# Reading an antibody interface with Darcynin 1

The target, Darcynin 1 from Pseudomonadota: MTAAKPPVFTLFMLLRSQPAWLALSRAERGAYVAAEVSPILARWPQVGLRFYDAEAFSGRCTDLMVFETADLQAYAFLIDALRDTAFLGRPYFEVLEIIPALEDGYKACEAAA

The starting antibody Fv: VH: QVQLVQSGAEVKKPGSSVKVSCKASGGLDKDDYVSWVRQAPGQGLEWMGWIFPKNGLKNYAQKFQGRVIITADESSNTAYMELNSLKSEDTAVYYCAKESELPDFSSPWFGIIILDIWGQGTMVTVSS VL: DIVLTQTPLSLPVSLGDQASISCRSSQSLYNFFGEHGGHWYLQKPGQSPKLLIYKASERASGVPDRFSGSGSGTDFTLKISRVEAEDLGVYFCSQENSTGLYTFGAGTKLELK

Predicted complex (target, then binder):
Amino acid sequence: MTAAKPPVFTLFMLLRSQPAWLALSRAERGAYVAAEVSPILARWPQVGLRFYDAEAFSGRCTDLMVFETADLQAYAFLIDALRDTAFLGRPYFEVLEIIPALEDGYKACEAAA
Amino acid sequence: QVQLVQSGAEVKKPGSSVKVSCKASGGLDKDDYVSWVRQAPGQGLEWMGWIFPKNGLKNYAQKFQGRVIITADESSNTAYMELNSLKSEDTAVYYCAKESELPDFSSPWFGIIILDIWGQGTMVTVSS
Amino acid sequence: DIVLTQTPLSLPVSLGDQASISCRSSQSLYNFFGEHGGHWYLQKPGQSPKLLIYKASERASGVPDRFSGSGSGTDFTLKISRVEAEDLGVYFCSQENSTGLYTFGAGTKLELK
Repeated sequence: MTAAKPPVFTLFMLLRSQPAWLALSRAERGAYVAAEVSPILARWPQVGLRFYDAEAFSGRCTDLMVFETADLQAYAFLIDALRDTAFLGRPYFEVLEIIPALEDGYKACEAAA
Repeated sequence: QVQLVQSGAEVKKPGSSVKVSCKASGGLDKDDYVSWVRQAPGQGLEWMGWIFPKNGLKNYAQKFQGRVIITADESSNTAYMELNSLKSEDTAVYYCAKESELPDFSSPWFGIIILDIWGQGTMVTVSS
Repeated sequence: DIVLTQTPLSLPVSLGDQASISCRSSQSLYNFFGEHGGHWYLQKPGQSPKLLIYKASERASGVPDRFSGSGSGTDFTLKISRVEAEDLGVYFCSQENSTGLYTFGAGTKLELK
């Protein structure tokens, strides 16, 4: 018997940077991330993360965090921890929306039928 | 041009502590990181930790957690590394290092820690 | 912890030879901005280390163009197109990714045959 491979979710988190974040220098932002955010990310290595600048393209959001994982419980724990920091728990960023998605979800559905 | 000038060599007994200083002769930029790296005789480089002097944020390598204390005095442009409970295995040259003031080493959003300016090294010998 | 494995540990050469040194990481070195966190240093006898290549492929100021770097997420390589006497010494790869931690490889001694 073989179990189907668990689906990989991509979660698009739309962010708005706040004045407190914009007031920091790039080095101050880096020190904060390295000291306070990176250790949290390291606890949940099964959740991939990329950060994108959207400011030139979007009037709604300034930045995107894109998470990729097959383990939504790990994702939920990671987000819970990040919301306890100034990064997602204010005042640095406001989370506007989280859009979960599946790449080629219809192919997985066909296989399960 | 920034230069990092470290305190002189030290000979210590096991169980004691050492505190090595690192002064930036051209001054520390408000946005400087300072890292400490050691090298035992004939061995490779071993990162110990960094400090961001402007706000005191720091990170230590797990191996040294609990034994190392990295501090900085922004007013004197000096960083310090203190290593406690010394053992013979701690015999090494201790370097401080920082990134250049040039912004091309930084990402658009965050700083990346790059060690392109190094102090001359401080030999610490631990022997009975 | 991220482990860096350098190969070879000793590289005997003749002047004018091409040299290649590899560094393999236990984890991807891309940070969440897509930047490669692998770096190369040269330490000559009796001297402090000097930065040669950062972010896998960017030459530091004053480094001759005979030095080049390349890499993927887990593997990165330093190449010297024509070895000169001043290039002899110990080469260290290093990493700093989004975990806020730094590690070094064991070193590769580039020495005359």

The site spans a helical face of the target, around Ala27, Ala31 and Ser38, and a strand carrying Leu49 to Phe51. Numbering is sequential along each chain. All structures and binding effects here are computed, not measured.

## The helical face

Q: What happens when heavy-chain Tyr33 changes to Phe and light-chain Ser98 to Phe?

A: Predicted affinity rises sharply. Phe33 gives up hydrogen bonds to the target backbone but stays against target Ala31. Phe98 trades a backbone hydrogen bond for packing against target Ser38, Leu41 and Ala42, plausibly burying more nonpolar surface. This variant becomes the parent sequence.

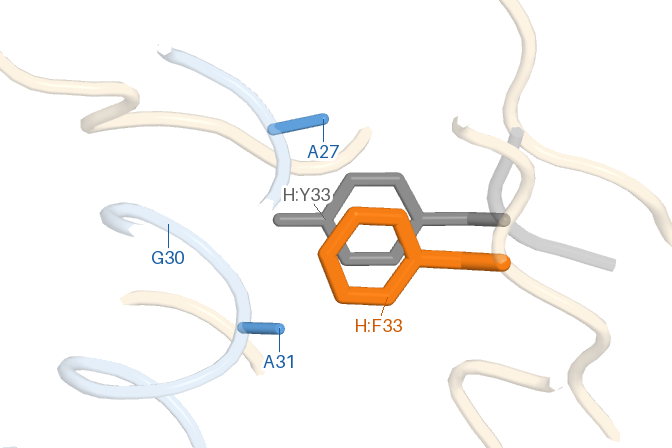
Heavy-chain Tyr33 (gray) to Phe (orange), with target Ala27, Gly30 and Ala31 (blue). In every panel, a dashed line is a polar contact in that particular model; the discussion ignores those that don't recur across predictions.

Q: What about heavy-chain Leu57 to Val and Ile113 to Val, with light-chain Phe33 to Ser?

A: Computed binding goes down steeply, so the parent sequence stays. Val57 keeps target Ala31 but cannot reach Tyr32 or Ala35, and Ser33 only grazes target Phe51. Both shorter side chains probably leave surface uncovered.

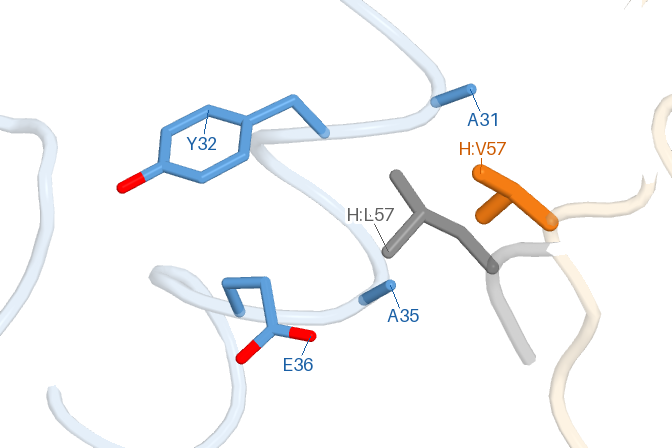
Heavy-chain Leu57 to Val, with target Ala31, Tyr32 and Ala35.

## CDR-H3 and the strand

Q: How do heavy-chain Ser107 to Asn and Trp109 to Phe fare alongside light-chain Phe33 to Tyr?

A: The variant is predicted to bind more tightly. The pose shifts: where Trp109 meets target Trp21 and Phe51, Phe109 nestles among the hydrophobic Val33, Leu49, Phe51 and Phe87. Asn107 and Tyr33 both hydrogen-bond to the backbone of target Phe51. Any of these may contribute, and all three enter the parent sequence.

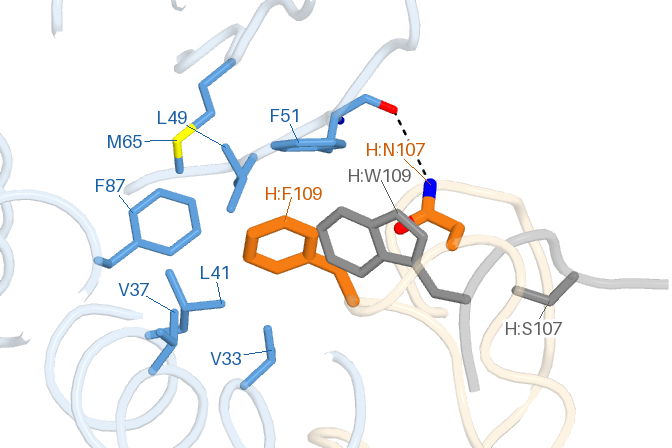
Heavy-chain Trp109 to Phe and Ser107 to Asn, overlaid on the new pose, with target Val33, Leu49, Phe51 and Phe87.

Q: What follows from heavy-chain Glu101 to Tyr, with light-chain Ala56 to Val and Ala60 to Gly?

A: The combination is computed to be strongly unfavorable. Unlike Glu101, Tyr101 reaches target Arg26, Ala27 and Gly30, but heavy-chain Ser106 loses its hydrogen bond to that arginine. Neither light-chain position touches the target steadily, before or after.

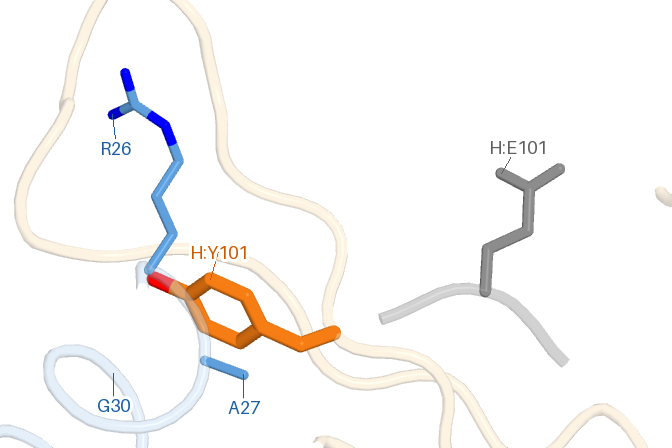
Heavy-chain Glu101 to Tyr, overlaid on the new pose, with target Arg26, Ala27 and Gly30.

## CDR-L3 and CDR-H3 along the helix

Q: What if heavy-chain Phe105 changes to Thr, with light-chain Thr99 to Met and Gly100 to Phe?

A: Predicted affinity falls. Thr105 loses the ring's contact with target Gly30, and Met99 lacks the backbone hydrogen bond to target Ser38. New packing of Phe100 against target Ala34 apparently cannot compensate.

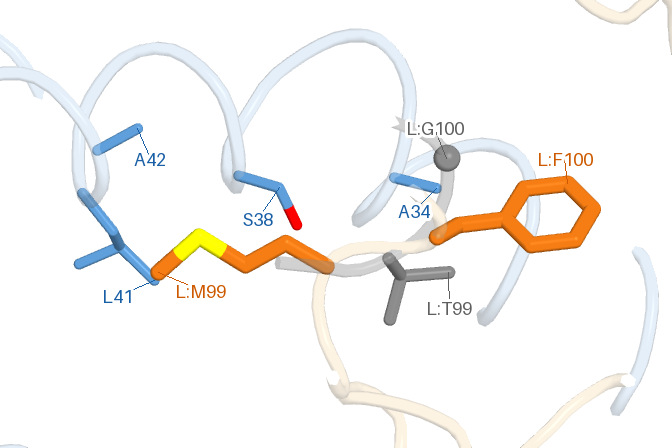
Light-chain Thr99 to Met and Gly100 to Phe, with target Ala34 and Ser38.

Q: And heavy-chain Glu101 to Tyr and Asp104 to Glu, with light-chain Thr99 to Met?

A: These are predicted to destabilize the complex greatly. Met99 leaves target Ala34 and Ser38 for Ala42. Tyr101 meets target Arg26 and Ala27, position 104 stays out of contact, and heavy-chain Asn107 loses its bond to the strand.

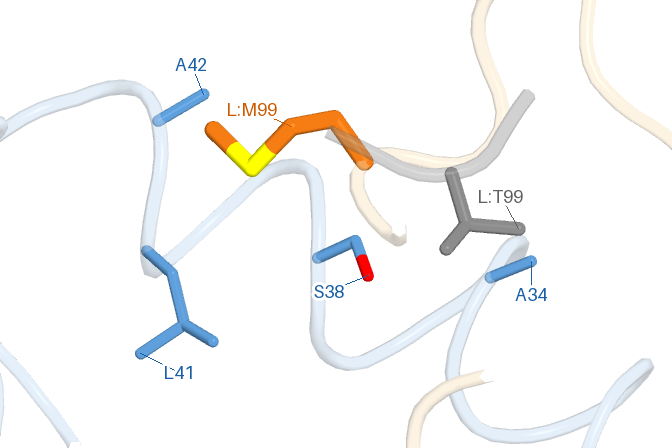
Light-chain Thr99 to Met, with target Ala34, Ser38 and Ala42.

Q: What do heavy-chain Phe105 to Thr and light-chain Thr99 to Met do as a pair?

A: Computed binding goes far down. The packing against target Gly30 and the bond to Ser38 vanish again. The earlier variant that also has light-chain Phe100 suffers less, so that ring may cushion the loss.

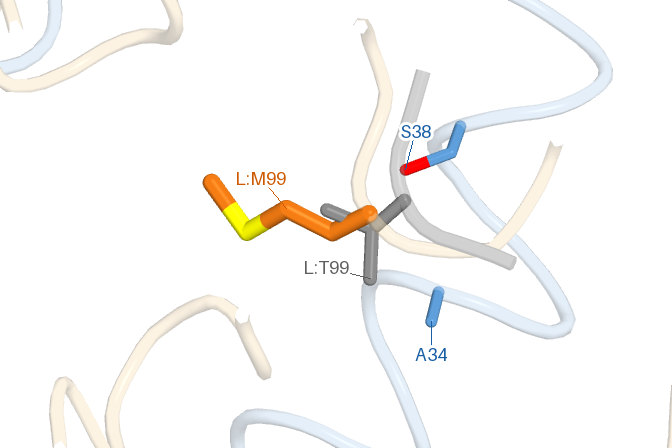
Light-chain Thr99 to Met, with target Ala34 and Ser38.

Q: How does light-chain Gly100 to Phe behave with heavy-chain Glu101 to Tyr?

A: The variant is predicted to bind more weakly. Tyr101 finds no lasting contact. Phe100 gains target Ala34, but light-chain Phe98 leaves target Leu41 and Ala42, perhaps because replacing glycine reshapes the loop.

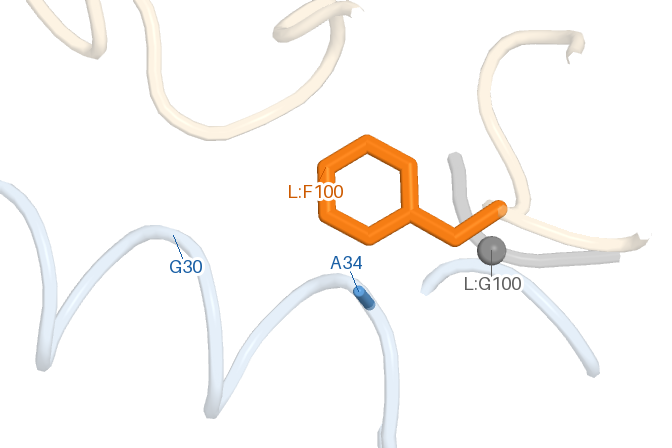
Light-chain Gly100 to Phe, with target Gly30 and Ala34.

## The CDR-H3 loop and its neighbors

Q: What comes of heavy-chain Phe33 to Thr, Asn55 to Asp and Asn107 to Ser?

A: Predicted affinity falls sharply. The changes remove a ring from target Ala31 and an amide bonded to Phe51, and may put negative charge near target Glu28. The modelled complex is too uncertain to show which matters.

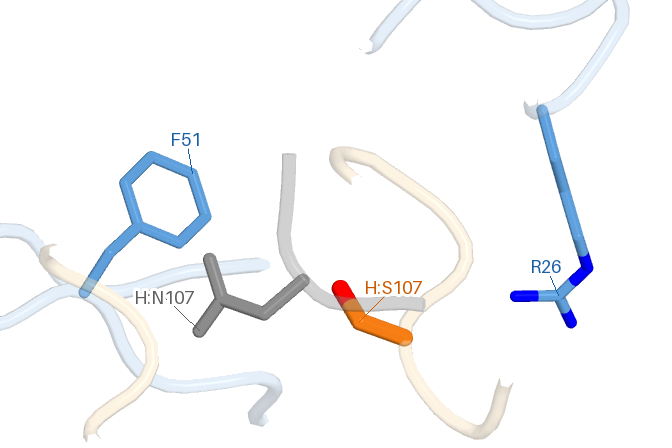
Heavy-chain Asn107 to Ser, with target Arg26 and Phe51.

Q: What about heavy-chain Pro108 to Phe, with light-chain Tyr33 to Phe and Leu101 to Val?

A: This is computed to be highly unfavorable. Phe108 keeps target Trp21 but exchanges Arg29 and Val33 for aromatic neighbors. Phe33 lacks the hydroxyl that bonds to target Phe51, heavy-chain Asn107 lets go too, and Val101 falls short of target Ser38.

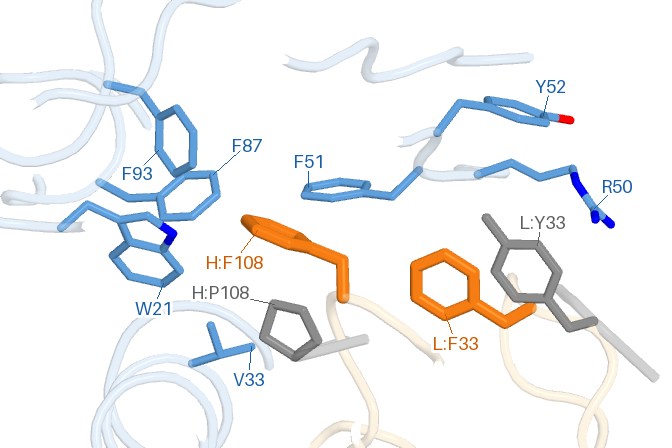
Heavy-chain Pro108 to Phe and light-chain Tyr33 to Phe, with target Trp21, Phe51, Phe87 and Phe93.

Q: Where does heavy-chain Phe105 to Thr lead when paired with light-chain Gly100 to Phe?

A: Computed binding goes down. Phe100 again reaches target Ala34, but Thr105 leaves target Gly30 and only brushes Arg26. Glycine exposes a flat stretch of helix, which a ring probably covers better.

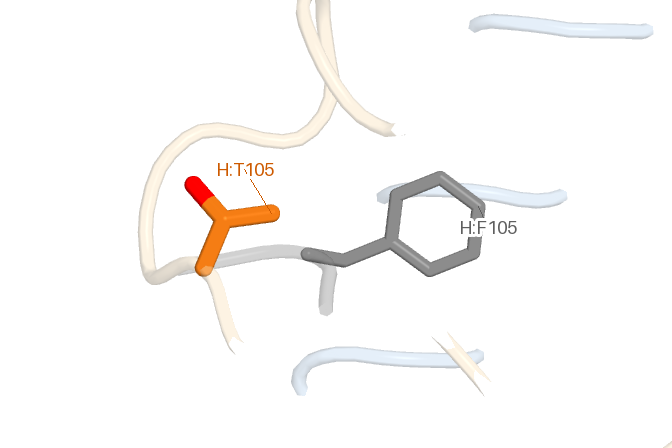
Heavy-chain Phe105 to Thr, overlaid on the new pose.

Q: And heavy-chain Glu101 to Tyr with light-chain Asn97 to Asp?

A: The variant is predicted to bind far more weakly. Neither position holds a target contact before or after, so direct contacts offer no explanation. Heavy-chain Ser106 loses target Arg26, suggesting an indirect effect on loop shape.

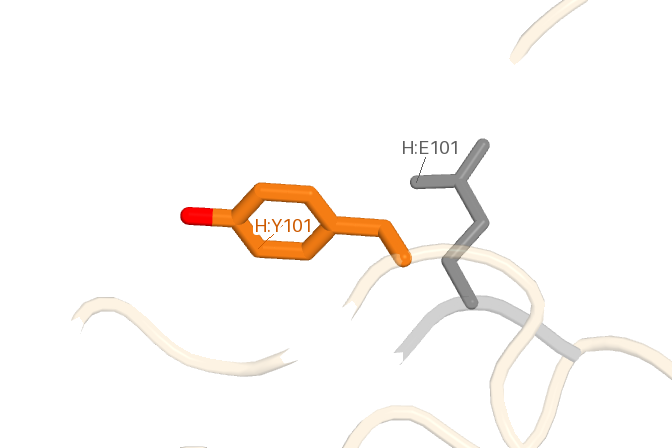
Heavy-chain Glu101 to Tyr.

## Across helix and strand

Q: What happens with heavy-chain Asn59 to Arg and Phe105 to Leu, plus light-chain Phe32 to Thr?

A: Predicted affinity falls. Arg59 gains a hydrogen bond to the backbone of target Ala34, but Leu105 merely skims target Gly30. Thr32 keeps target Arg50 while losing Gly48 and Leu49, so lost coverage may outweigh the new bond.

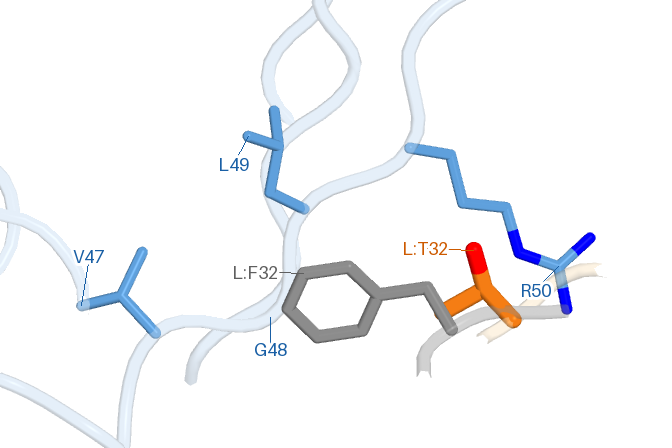
Light-chain Phe32 to Thr, with target Gly48, Leu49 and Arg50.

Q: How do heavy-chain Phe105 to Ile and Pro108 to Ala fare?

A: They are predicted to destabilize the complex severely. Ile105 leaves target Gly30, and Ala108 loses proline's packing against target Trp21, Arg29 and Val33. Heavy-chain Ser106 and Asn107 lose their hydrogen bonds as well.

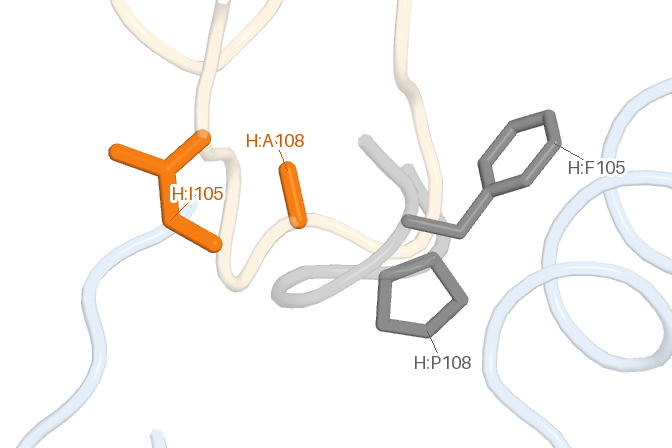
Heavy-chain Pro108 to Ala and Phe105 to Ile, overlaid on the new pose.

Q: What of heavy-chain Phe33 to Met and Pro108 to Leu, with light-chain Tyr33 to Thr?

A: Computed binding goes down steeply. Met33 retains target Ala31, but Leu108 shifts to target Arg26 and Thr33 loses the bond to Phe51. Variants with small, branched and aromatic replacements all suffer, suggesting that proline's rigidity organizes the loop.

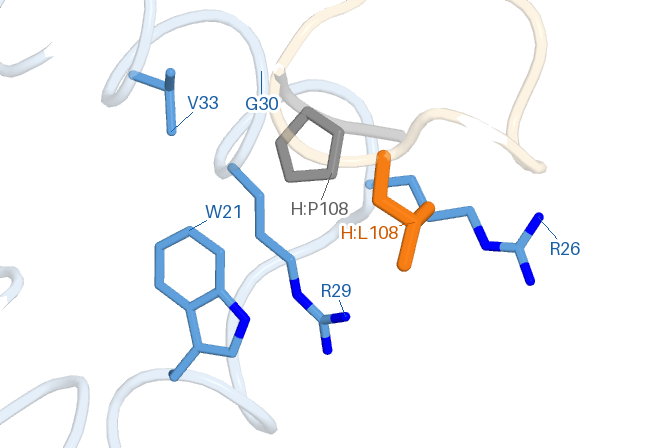
Heavy-chain Pro108 to Leu, with target Trp21, Arg26, Arg29 and Val33.

Q: What results from heavy-chain Glu101 to Tyr with light-chain Thr99 to Met?

A: The pair is computed to be unfavorable. Tyr101 makes no steady contact. Met99 swaps its backbone hydrogen bond for packing against target Ser38 and Leu41, while light-chain Phe98 loses target Leu41 and Ala42.

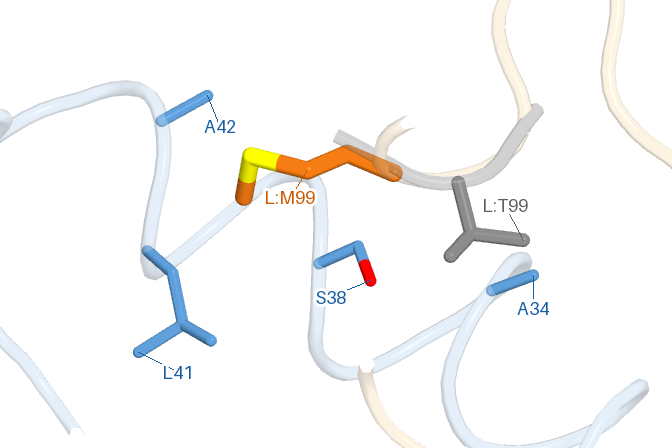
Light-chain Thr99 to Met, with target Ser38, Leu41 and Ala42.

## The whole interface

The best design carries heavy-chain Tyr33 to Phe, Ser107 to Asn and Trp109 to Phe, plus light-chain Phe33 to Tyr and Ser98 to Phe. It is predicted to bind far more tightly than the starting antibody.

Its sequence: VH: QVQLVQSGAEVKKPGSSVKVSCKASGGLDKDDFVSWVRQAPGQGLEWMGWIFPKNGLKNYAQKFQGRVIITADESSNTAYMELNSLKSEDTAVYYCAKESELPDFSNPFFGIIILDIWGQGTMVTVSS VL: DIVLTQTPLSLPVSLGDQASISCRSSQSLYNFYGEHGGHWYLQKPGQSPKLLIYKASERASGVPDRFSGSGSGTDFTLKISRVEAEDLGVYFCSQENFTGLYTFGAGTKLELK

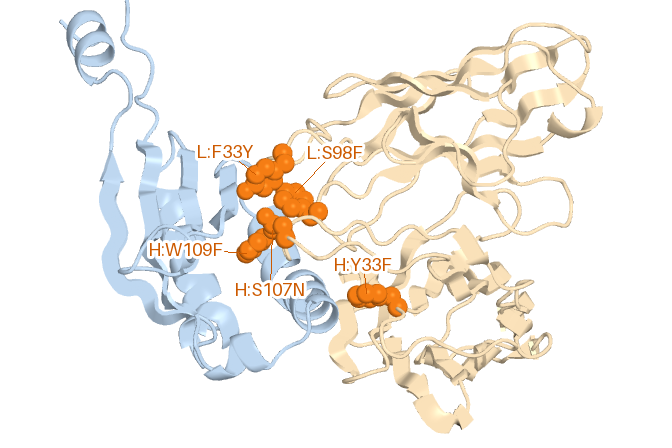
The final complex, with the target pale blue, the binder pale orange and changed side chains as orange spheres.

The predictions favor broad nonpolar coverage: heavy-chain Phe109 among target Val33, Leu49, Phe51 and Phe87, light-chain Phe98 over target Leu41 and Ala42, and light-chain Phe32 along the strand. On the helical face, they favor keeping heavy-chain Leu57, aromatic Phe105 and rigid Pro108. They also favor hydrogen bonds from heavy-chain Asn107 and light-chain Tyr33 to the target's Phe51 backbone, from heavy-chain Ser106 to target Arg26, and from the light-chain Thr99 backbone to target Ser38.

They disfavor variants that trim these side chains or add bulk at heavy-chain 101 or light-chain 99, and new contacts there often accompany losses elsewhere. Because every variant combines changes, each single-position preference remains an inference.